# Reading a nanobody interface on a cyanovirin-N domain

The site on this Aspergillus cyanovirin-N domain-containing protein mixes charged and polar side chains with exposed backbone and a little hydrocarbon. A nanobody (VHH) must cover the nonpolar parts while replacing the hydrogen bonds that the polar parts make with water.

Target sequence: MALHKTCEHLQIIRRIDTTDLVADARNSSGRRIPNKIRLDDHIGAKDGRLVWGGQNFTHSAGQVFLEQTEHGAIMCAEMNKDGGSANRQELNLSDKIVNFDGQLRVV

Starting nanobody: QVQLVESGGGLVQAGGSLRLSCAASGSDSIFDAMGWYRQAPGKQREVVATSTIGKPTKYADSVKGRFTISRDNDKNTVDLQMNNLKPEDTADYYCRAALYINEWSYNVYWGQGTQVTVSS

Co-folded model of the target and the binder:
């Protein structure tokens, strides 16, 4: 089931060195199940770009926020790059995070 | 507007010492955390040392006993004394400050970085 279509209260929680995704994910019985994913376990930074399969992207991130669209839940981050430049990066969380019967999993 | 300015980087022989300094301007608030991060070419940025109000100072395992972070809240500065430097410490070093906003967010500010090169 699609992340952005089957979850309520979908939001990012940014701490100093970590970023979590939290949501109430709908299961097959219609119940809403609380979920939390440590995004830093699945997303990294390479040359100022967000990449799936990496780690600890928050260690290079300035501001981080979530933009919900009809095509997905888009994580937007200001990524700090070598030489002090910063550039905006976007990663569609709905591409890799799926709701399996009320449990969010990175696929 | 908050600005962080690093200084003190350079070229040093292995076994040598450097002191990095970071000054924050543009805020009257005391930051909840100030610290140092580093990034070597082709690697992910990593935490080196962090001073957080109300918590023990945190160091990366690779620098414990060699690096010392110190913080002056009156001057809004954070320094990193780096002793017994190794070639593996070669990296761009970044100052970071974090300001608590609410239970969901911090404002995080980065400096532009200062290069440290440790020759063997």
């Amino acid at each position: 089931m699609a992340l952005h279509k089957t979850c309520e209260h979908l939001q990012i929680i940014r701490r100093i060195d970590t970023t979590d995704l939290v949501a109430d994910a709908r299961n097959s019985s219609g119940r809403r199940i609380p979920n939390k994913i440590r995004l830093d376990d699945h997303i990294g930074a390479k040359d100022g770009r967000l990449v799936w399969g990496g780690q600890n992207f928050t260690h290079s991130a300035g501001q981080v926020f979530l933009e919900q669209t009809e095509h997905g839940a888009i994580m937007c981050a200001e990524m700090n790059k070598d030489g002090g430049s910063a550039n905006r990066q976007e990663l569609n969380l709905s591409d890799k995070i799926v709701n399996f019967d009320g449990q969010l999993r990175v696929v | 507007q908050v600005q962080l300015v690093e200084s003190g980087g350079g070229l040093v022989q292995a076994g040598g010492s450097l002191r990095l300094s970071c000054a924050a301007s543009g805020s009257d608030s005391i930051f909840d955390a100030m610290g140092w991060y580093r990034q070597a070419p082709g690697k992910q940025r990593e935490v080196v040392a962090t001073s957080t109000i109300g918590k023990p100072t945190k160091y990366a395992d690779s620098v414990k006993g060699r690096f010392t972070i110190s913080r002056d809240n009156d001057k809004n500065t954070v320094d990193l004394q780096m002793n017994n430097l190794k070639p593996e410490d070669t990296a761009d070093y970044y100052c970071r400050a974090a300001l608590y906003i609410n239970e969901w967010s911090y404002n995080v500010y980065w400096g532009q970085g200062t290069q440290v090169t440790v020759s063997s």

Numbering runs sequentially along each chain, not by an antibody scheme. All structures and binding changes here are computational predictions, not observations.

Initially, the nanobody's CDR3 loop lies along target residues Gln11 to Asp17 and reaches Gln63, while its framework meets target His59 and Asn80. Each round mutates the parent, the best design so far.

## Round 1: Y106Q

What happens when glutamine replaces Tyr106 in CDR3?

Result: The variant is predicted to bind worse. The parent's ring rests against target Arg15 and Ile16, whereas the variant cannot be placed reliably. A flexible amide may be a poor substitute for that flat surface.

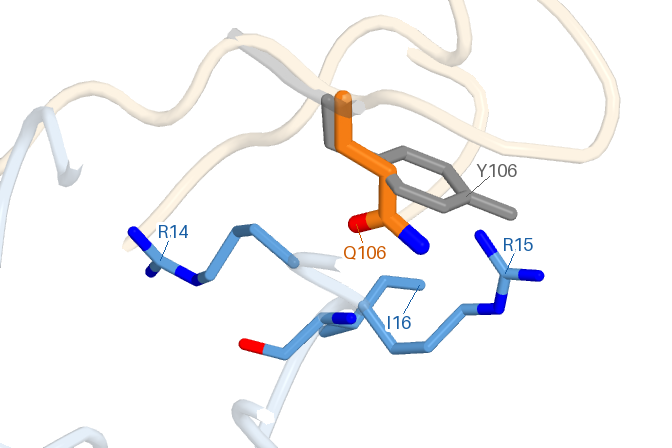
Y106Q overlaid on the parent's pose near target Arg14, Arg15 and Ile16, with the old side chain gray, the new one orange and the target blue. Dashes in these pictures mark polar contacts in a single prediction; the discussion ignores those that don't recur across predictions.

## Round 2: A33L

How does a larger side chain fare at Ala33 in CDR1?

Result: The modelled interface deteriorates. Alanine only grazes target Ile16, and leucine leaves the binding mode uncertain. Crowding is possible, but no contacts confirm it.

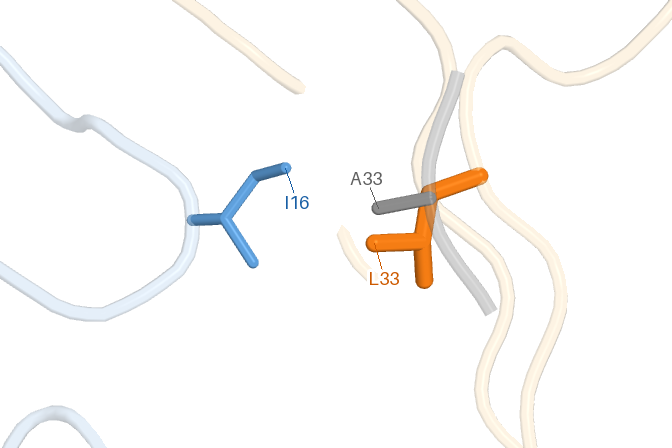
A33L beside target Ile16.

## Round 3: Y106E

What does a negative charge do at binder position 106?

Result: Predicted binding is worse. Glutamate could in principle pair with target Arg15, but no dependable arrangement emerges. Charge apparently cannot replace the ring's packing on Arg15 and Ile16.

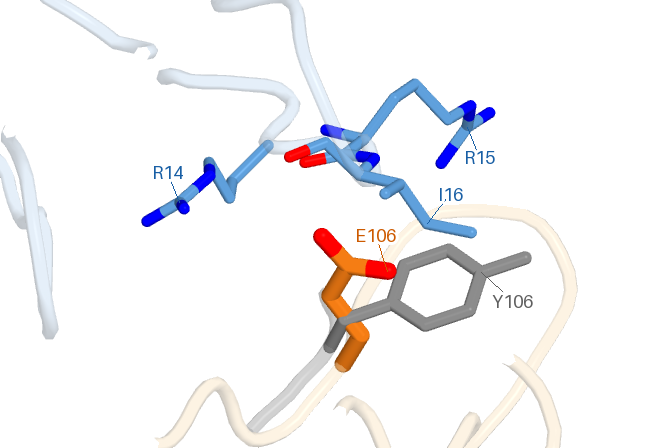
Y106E overlaid on the parent's pose near target Arg14, Arg15 and Ile16.

## Round 4: Y106S

What if binder Tyr106 shrinks to serine?

Result: The modelled interface deteriorates, and its geometry becomes unclear. Serine retains a hydroxyl but is probably too short to cover target Arg15 and Ile16.

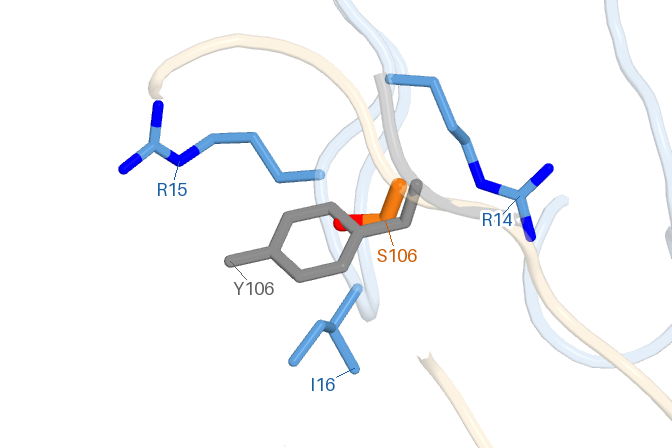
Y106S near target Arg14, Arg15 and Ile16.

## Round 5: N107R

How does arginine compare with Asn107 in CDR3?

Result: Predicted binding is about the same. Arginine packs against target Gln63, which asparagine only brushes, but framework Arg45 loses its hydrogen bond and packing with target Asn80. These changes may cancel, and the parent stays.

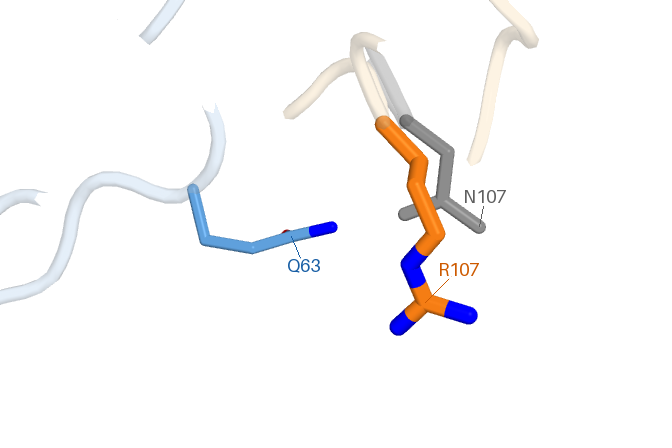
N107R beside target Gln63.

## Round 6: V108P

What does proline do in place of CDR3 Val108?

Result: This variant is predicted to bind worse. Valine touches target Arg14 and hydrogen-bonds through its backbone to Gln63. Proline restricts the backbone and lacks an amide hydrogen, which could explain why no clear docking remains.

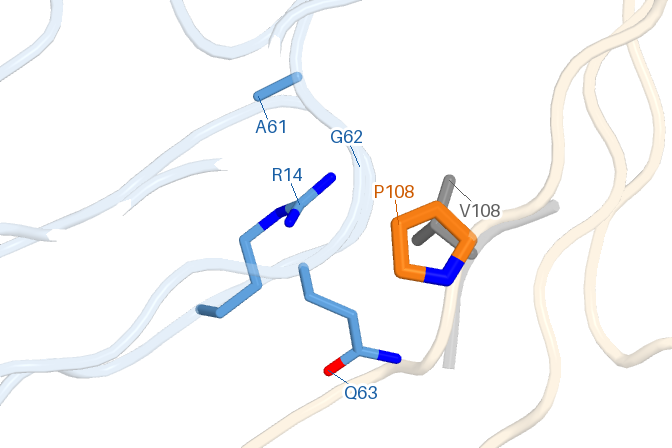
V108P among target Arg14, Ala61, Gly62 and Gln63.

## Round 7: Y106F

What follows from removing only the hydroxyl of binder Tyr106?

Result: The modelled interface deteriorates, with no trustworthy placement. Phenylalanine should be able to pack on target Arg15 and Ile16, so the parent's contacts do not explain this. The substitutions so far suggest that both ring and hydroxyl matter.

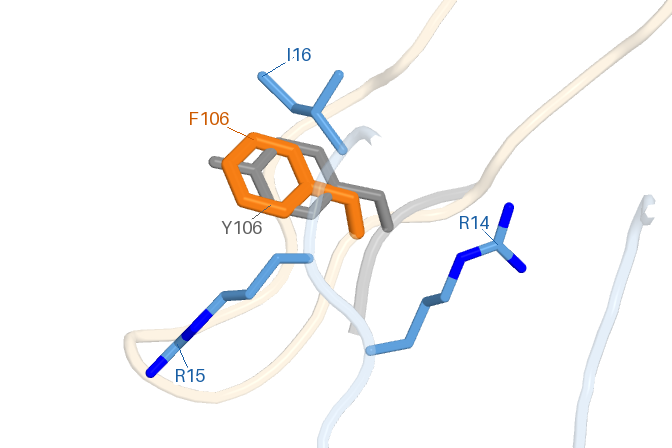
Y106F near target Arg14, Arg15 and Ile16.

## Round 8: T57P/A98I

How do proline in CDR2 and isoleucine in CDR3 fare together?

Result: The pair is predicted to bind worse. In the parent, Thr57 has no consistent target contact and Ala98 packs against target Ile16. The variant's position is unresolved, and either mutation could be responsible.

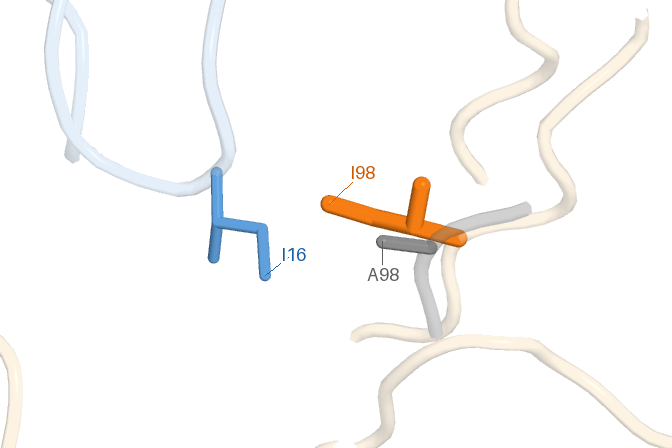
A98I beside target Ile16.

## Round 9: V108R

What happens with arginine at binder position 108?

Result: Predicted binding worsens, and no reliable complex forms in the model. A long cation replaces the compact valine beside target Arg14, so bulk or repulsion may be at fault.

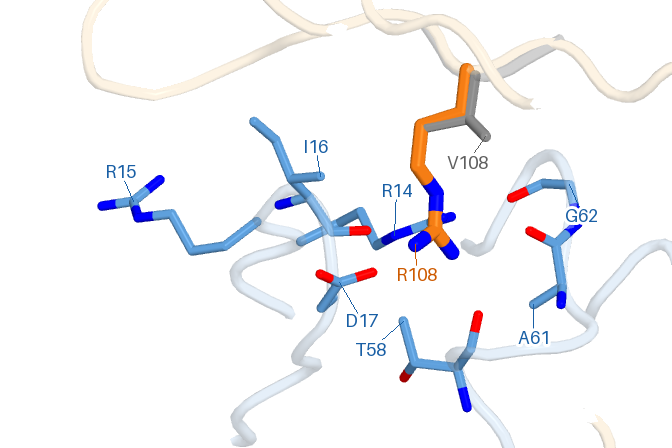
V108R overlaid on the parent's pose near target Arg14 to Asp17, Thr58, Ala61 and Gly62.

## Round 10: S105Y/V108D

What do a ring and an acid bring to CDR3?

Result: The modelled interface deteriorates. Binder Ser105 only skims target Arg14 and Arg15, while Val108 contacts Arg14 and Gln63. With the variant's geometry uncertain, the two effects cannot be separated, though no replacement for Val108 has helped.

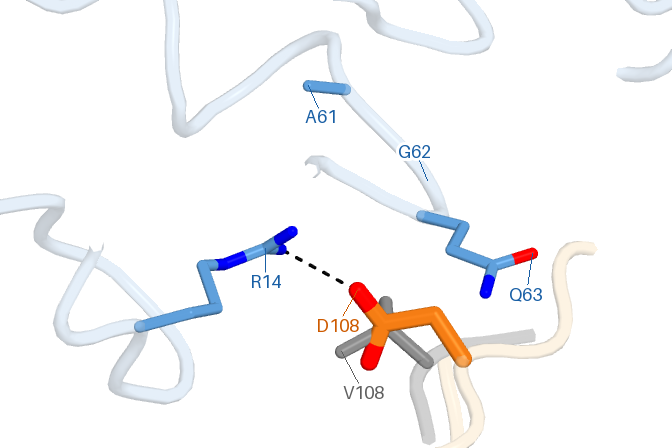
V108D among target Arg14, Ala61, Gly62 and Gln63.

## Round 11: W104D

How does aspartate compare with Trp104 in CDR3?

Result: The variant is predicted to bind worse and has no settled orientation. Tryptophan covers target Gln11 and Ile13 and makes a backbone-to-backbone hydrogen bond with Arg14. A small acid probably cannot reproduce that packing.

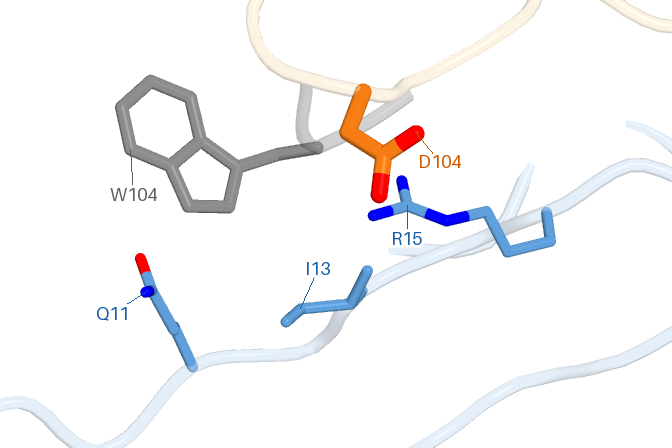
W104D overlaid on the parent's pose near target Gln11, Ile13 and Arg15.

## Round 12: I101V

What does trimming one carbon from CDR3 Ile101 do?

Result: The modelled interface improves, and I101V joins the parent. Neither side chain touches the target consistently, so contacts leave the gain unexplained.

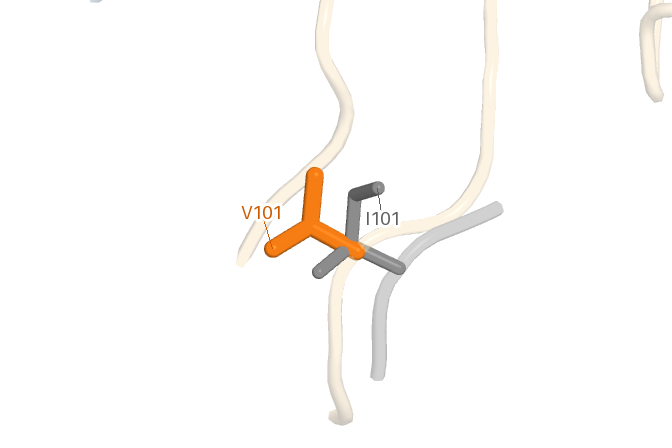
I101V, with no target residue close enough to draw.

## Round 13: T52V/W104Y

What comes of valine in CDR2 combined with tyrosine in CDR3?

Result: The pair is predicted to bind better, and both mutations carry forward. Val52 packs on target Ile16, which threonine hardly reaches; swapping a hydroxyl for a methyl plausibly suits this nonpolar neighbor.

Tyr104 keeps the packing on target Gln11 and Ile13 and the backbone bond to Arg14, but loses a hydrogen bond that this parent's tryptophan makes to Gln11. Binder Arg96 also comes near the like-charged Arg14. Neither mutation can be credited alone.

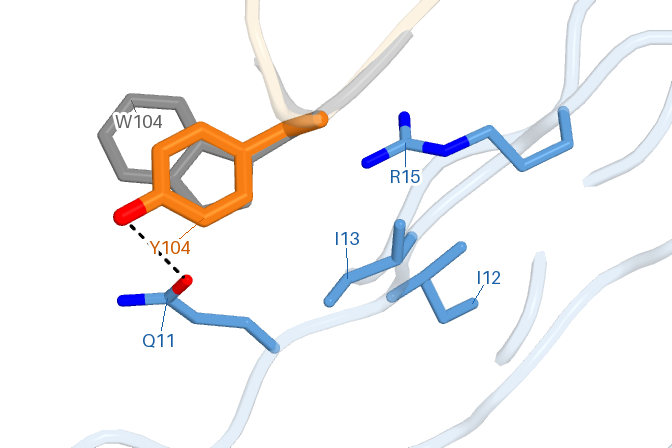
W104Y near target Gln11, Ile12, Ile13 and Arg15.

## Round 14: Y104A/Y106I

What if both of these CDR3 tyrosines become aliphatic?

Result: Predicted binding is far worse, and the model cannot settle on a complex. The parent's rings cover target Gln11, Ile13, Arg15 and Ile16. Losing that surface is a likely cause, although each mutation's share is unknown.

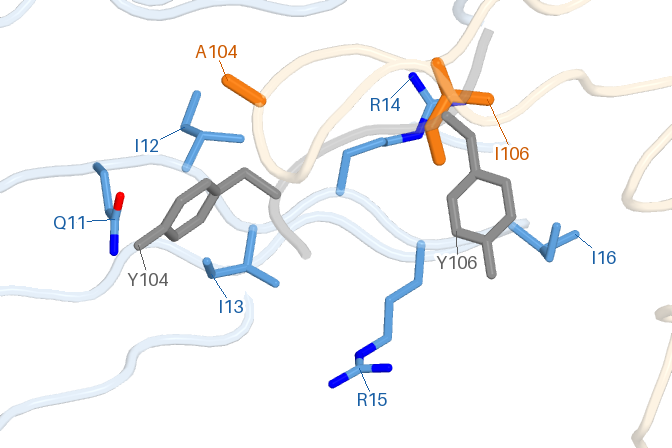
Y104A/Y106I along target Gln11 to Ile16.

## Round 15: A98L

How does leucine fare at CDR3 position 98?

Result: The modelled interface improves, so A98L is kept. In this parent Ala98 has no consistent target contact, whereas leucine reaches target Ile16, plausibly filling a nonpolar gap. Binder Arg45 adds packing on Ser60, and binder Tyr106 gains packing on Arg14 and a backbone hydrogen bond to Gln63.

Round 8 placed isoleucine here, but in another parent and alongside T57P, so it does not isolate side-chain shape.

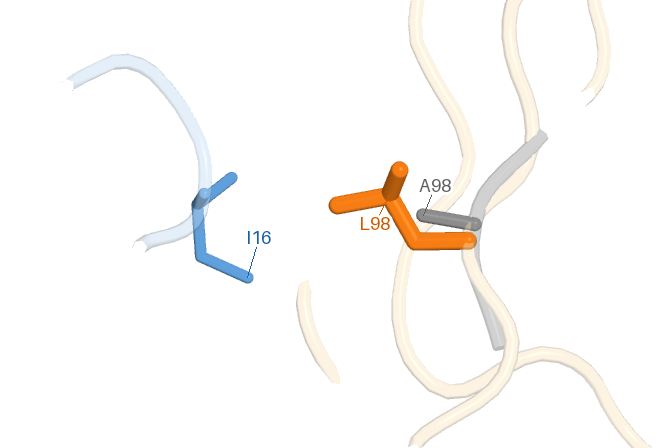
A98L beside target Ile16.

## Round 16: R96K

What changes when lysine replaces Arg96 in CDR3?

Result: The variant is predicted to bind better and becomes the parent. Arginine's salt bridge to target Asp17 disappears. Lysine keeps the hydrogen bond to the Ile16 backbone, adds one to the Thr58 backbone and packs on Ile16, while remaining near the like-charged Arg14.

Binder Tyr37 leaves Asp17 to bond with the Ile16 backbone and pack on His59. Binder Thr50 gains contact with Ile16, and Arg45 loses its hydrogen bond to Asn80. The slimmer cation may allow a closer fit that outweighs these losses.

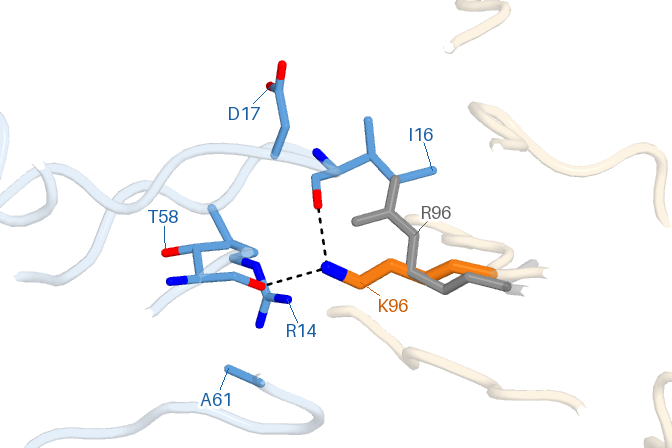
R96K among target Arg14, Ile16, Asp17, Thr58 and Ala61.

## Round 17: L98V/Y104W

How do a shorter side chain at binder position 98 and a larger ring at 104 combine?

Result: The modelled interface deteriorates sharply. Val98 retains leucine's contact with target Ile16 but not with Arg15. Trp104 packs on Gln11, which tyrosine now only grazes. Binder Tyr106 loses a hydrogen bond to Arg14, while Tyr37 regains its Asp17 contacts and Arg45 its bond to Asn80. This partial return to the earlier arrangement may underlie the drop, but neither mutation is isolated.

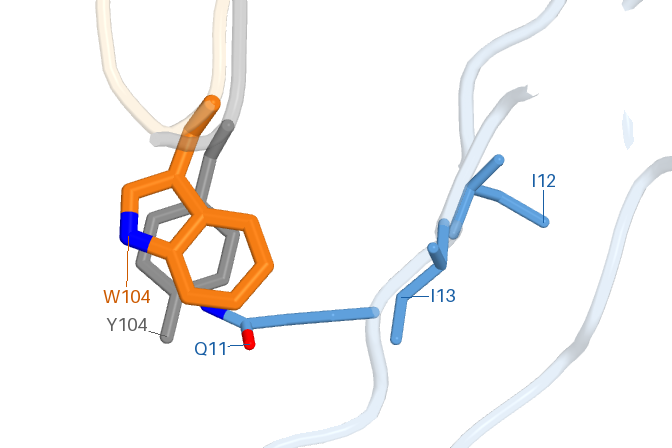
Y104W near target Gln11, Ile12 and Ile13.

## What the predictions favor

The best design comes from round 16 and carries T52V/R96K/A98L/I101V/W104Y. It is predicted to bind far better than the start, with a confidently modelled interface.

Final nanobody: QVQLVESGGGLVQAGGSLRLSCAASGSDSIFDAMGWYRQAPGKQREVVATSVIGKPTKYADSVKGRFTISRDNDKNTVDLQMNNLKPEDTADYYCKALLYVNEYSYNVYWGQGTQVTVSS

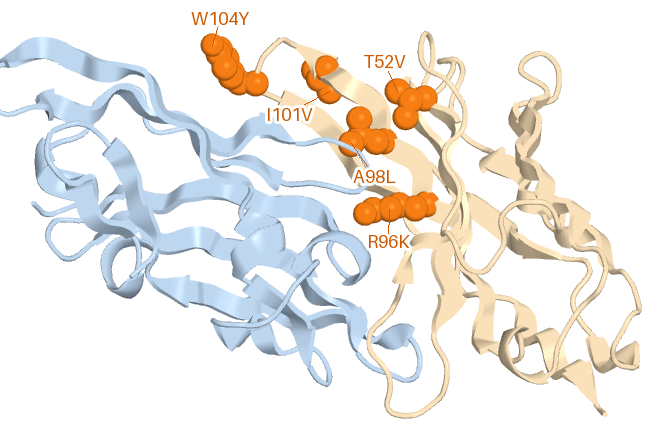
The final complex, with the target pale blue, the binder pale orange and mutated side chains as orange spheres.

The predictions favor nonpolar packing around target Ile16, supplied by binder Ala33, Thr50, Leu98 and the stem of Lys96. Lysine is preferred to arginine at 96, where it bonds to target backbone at the cost of a salt bridge.

Binder position 106 favors tyrosine, which ends up hydrogen-bonding to target Arg14, Gln63 and the Val64 backbone. Position 108 favors compact valine, against target Gly62 with a backbone bond to Gln63. Framework Tyr37, Arg45, Val47 and Trp110 cover target His59, though none was varied. An aromatic at 104 appears useful, although its final contact is slight.

The models argue against leucine at 33, aspartate at 104, proline or arginine at 108, and every tested replacement of Tyr106. Around this target's arginines, they favor close packing and hydrogen bonds over simply adding opposite charge.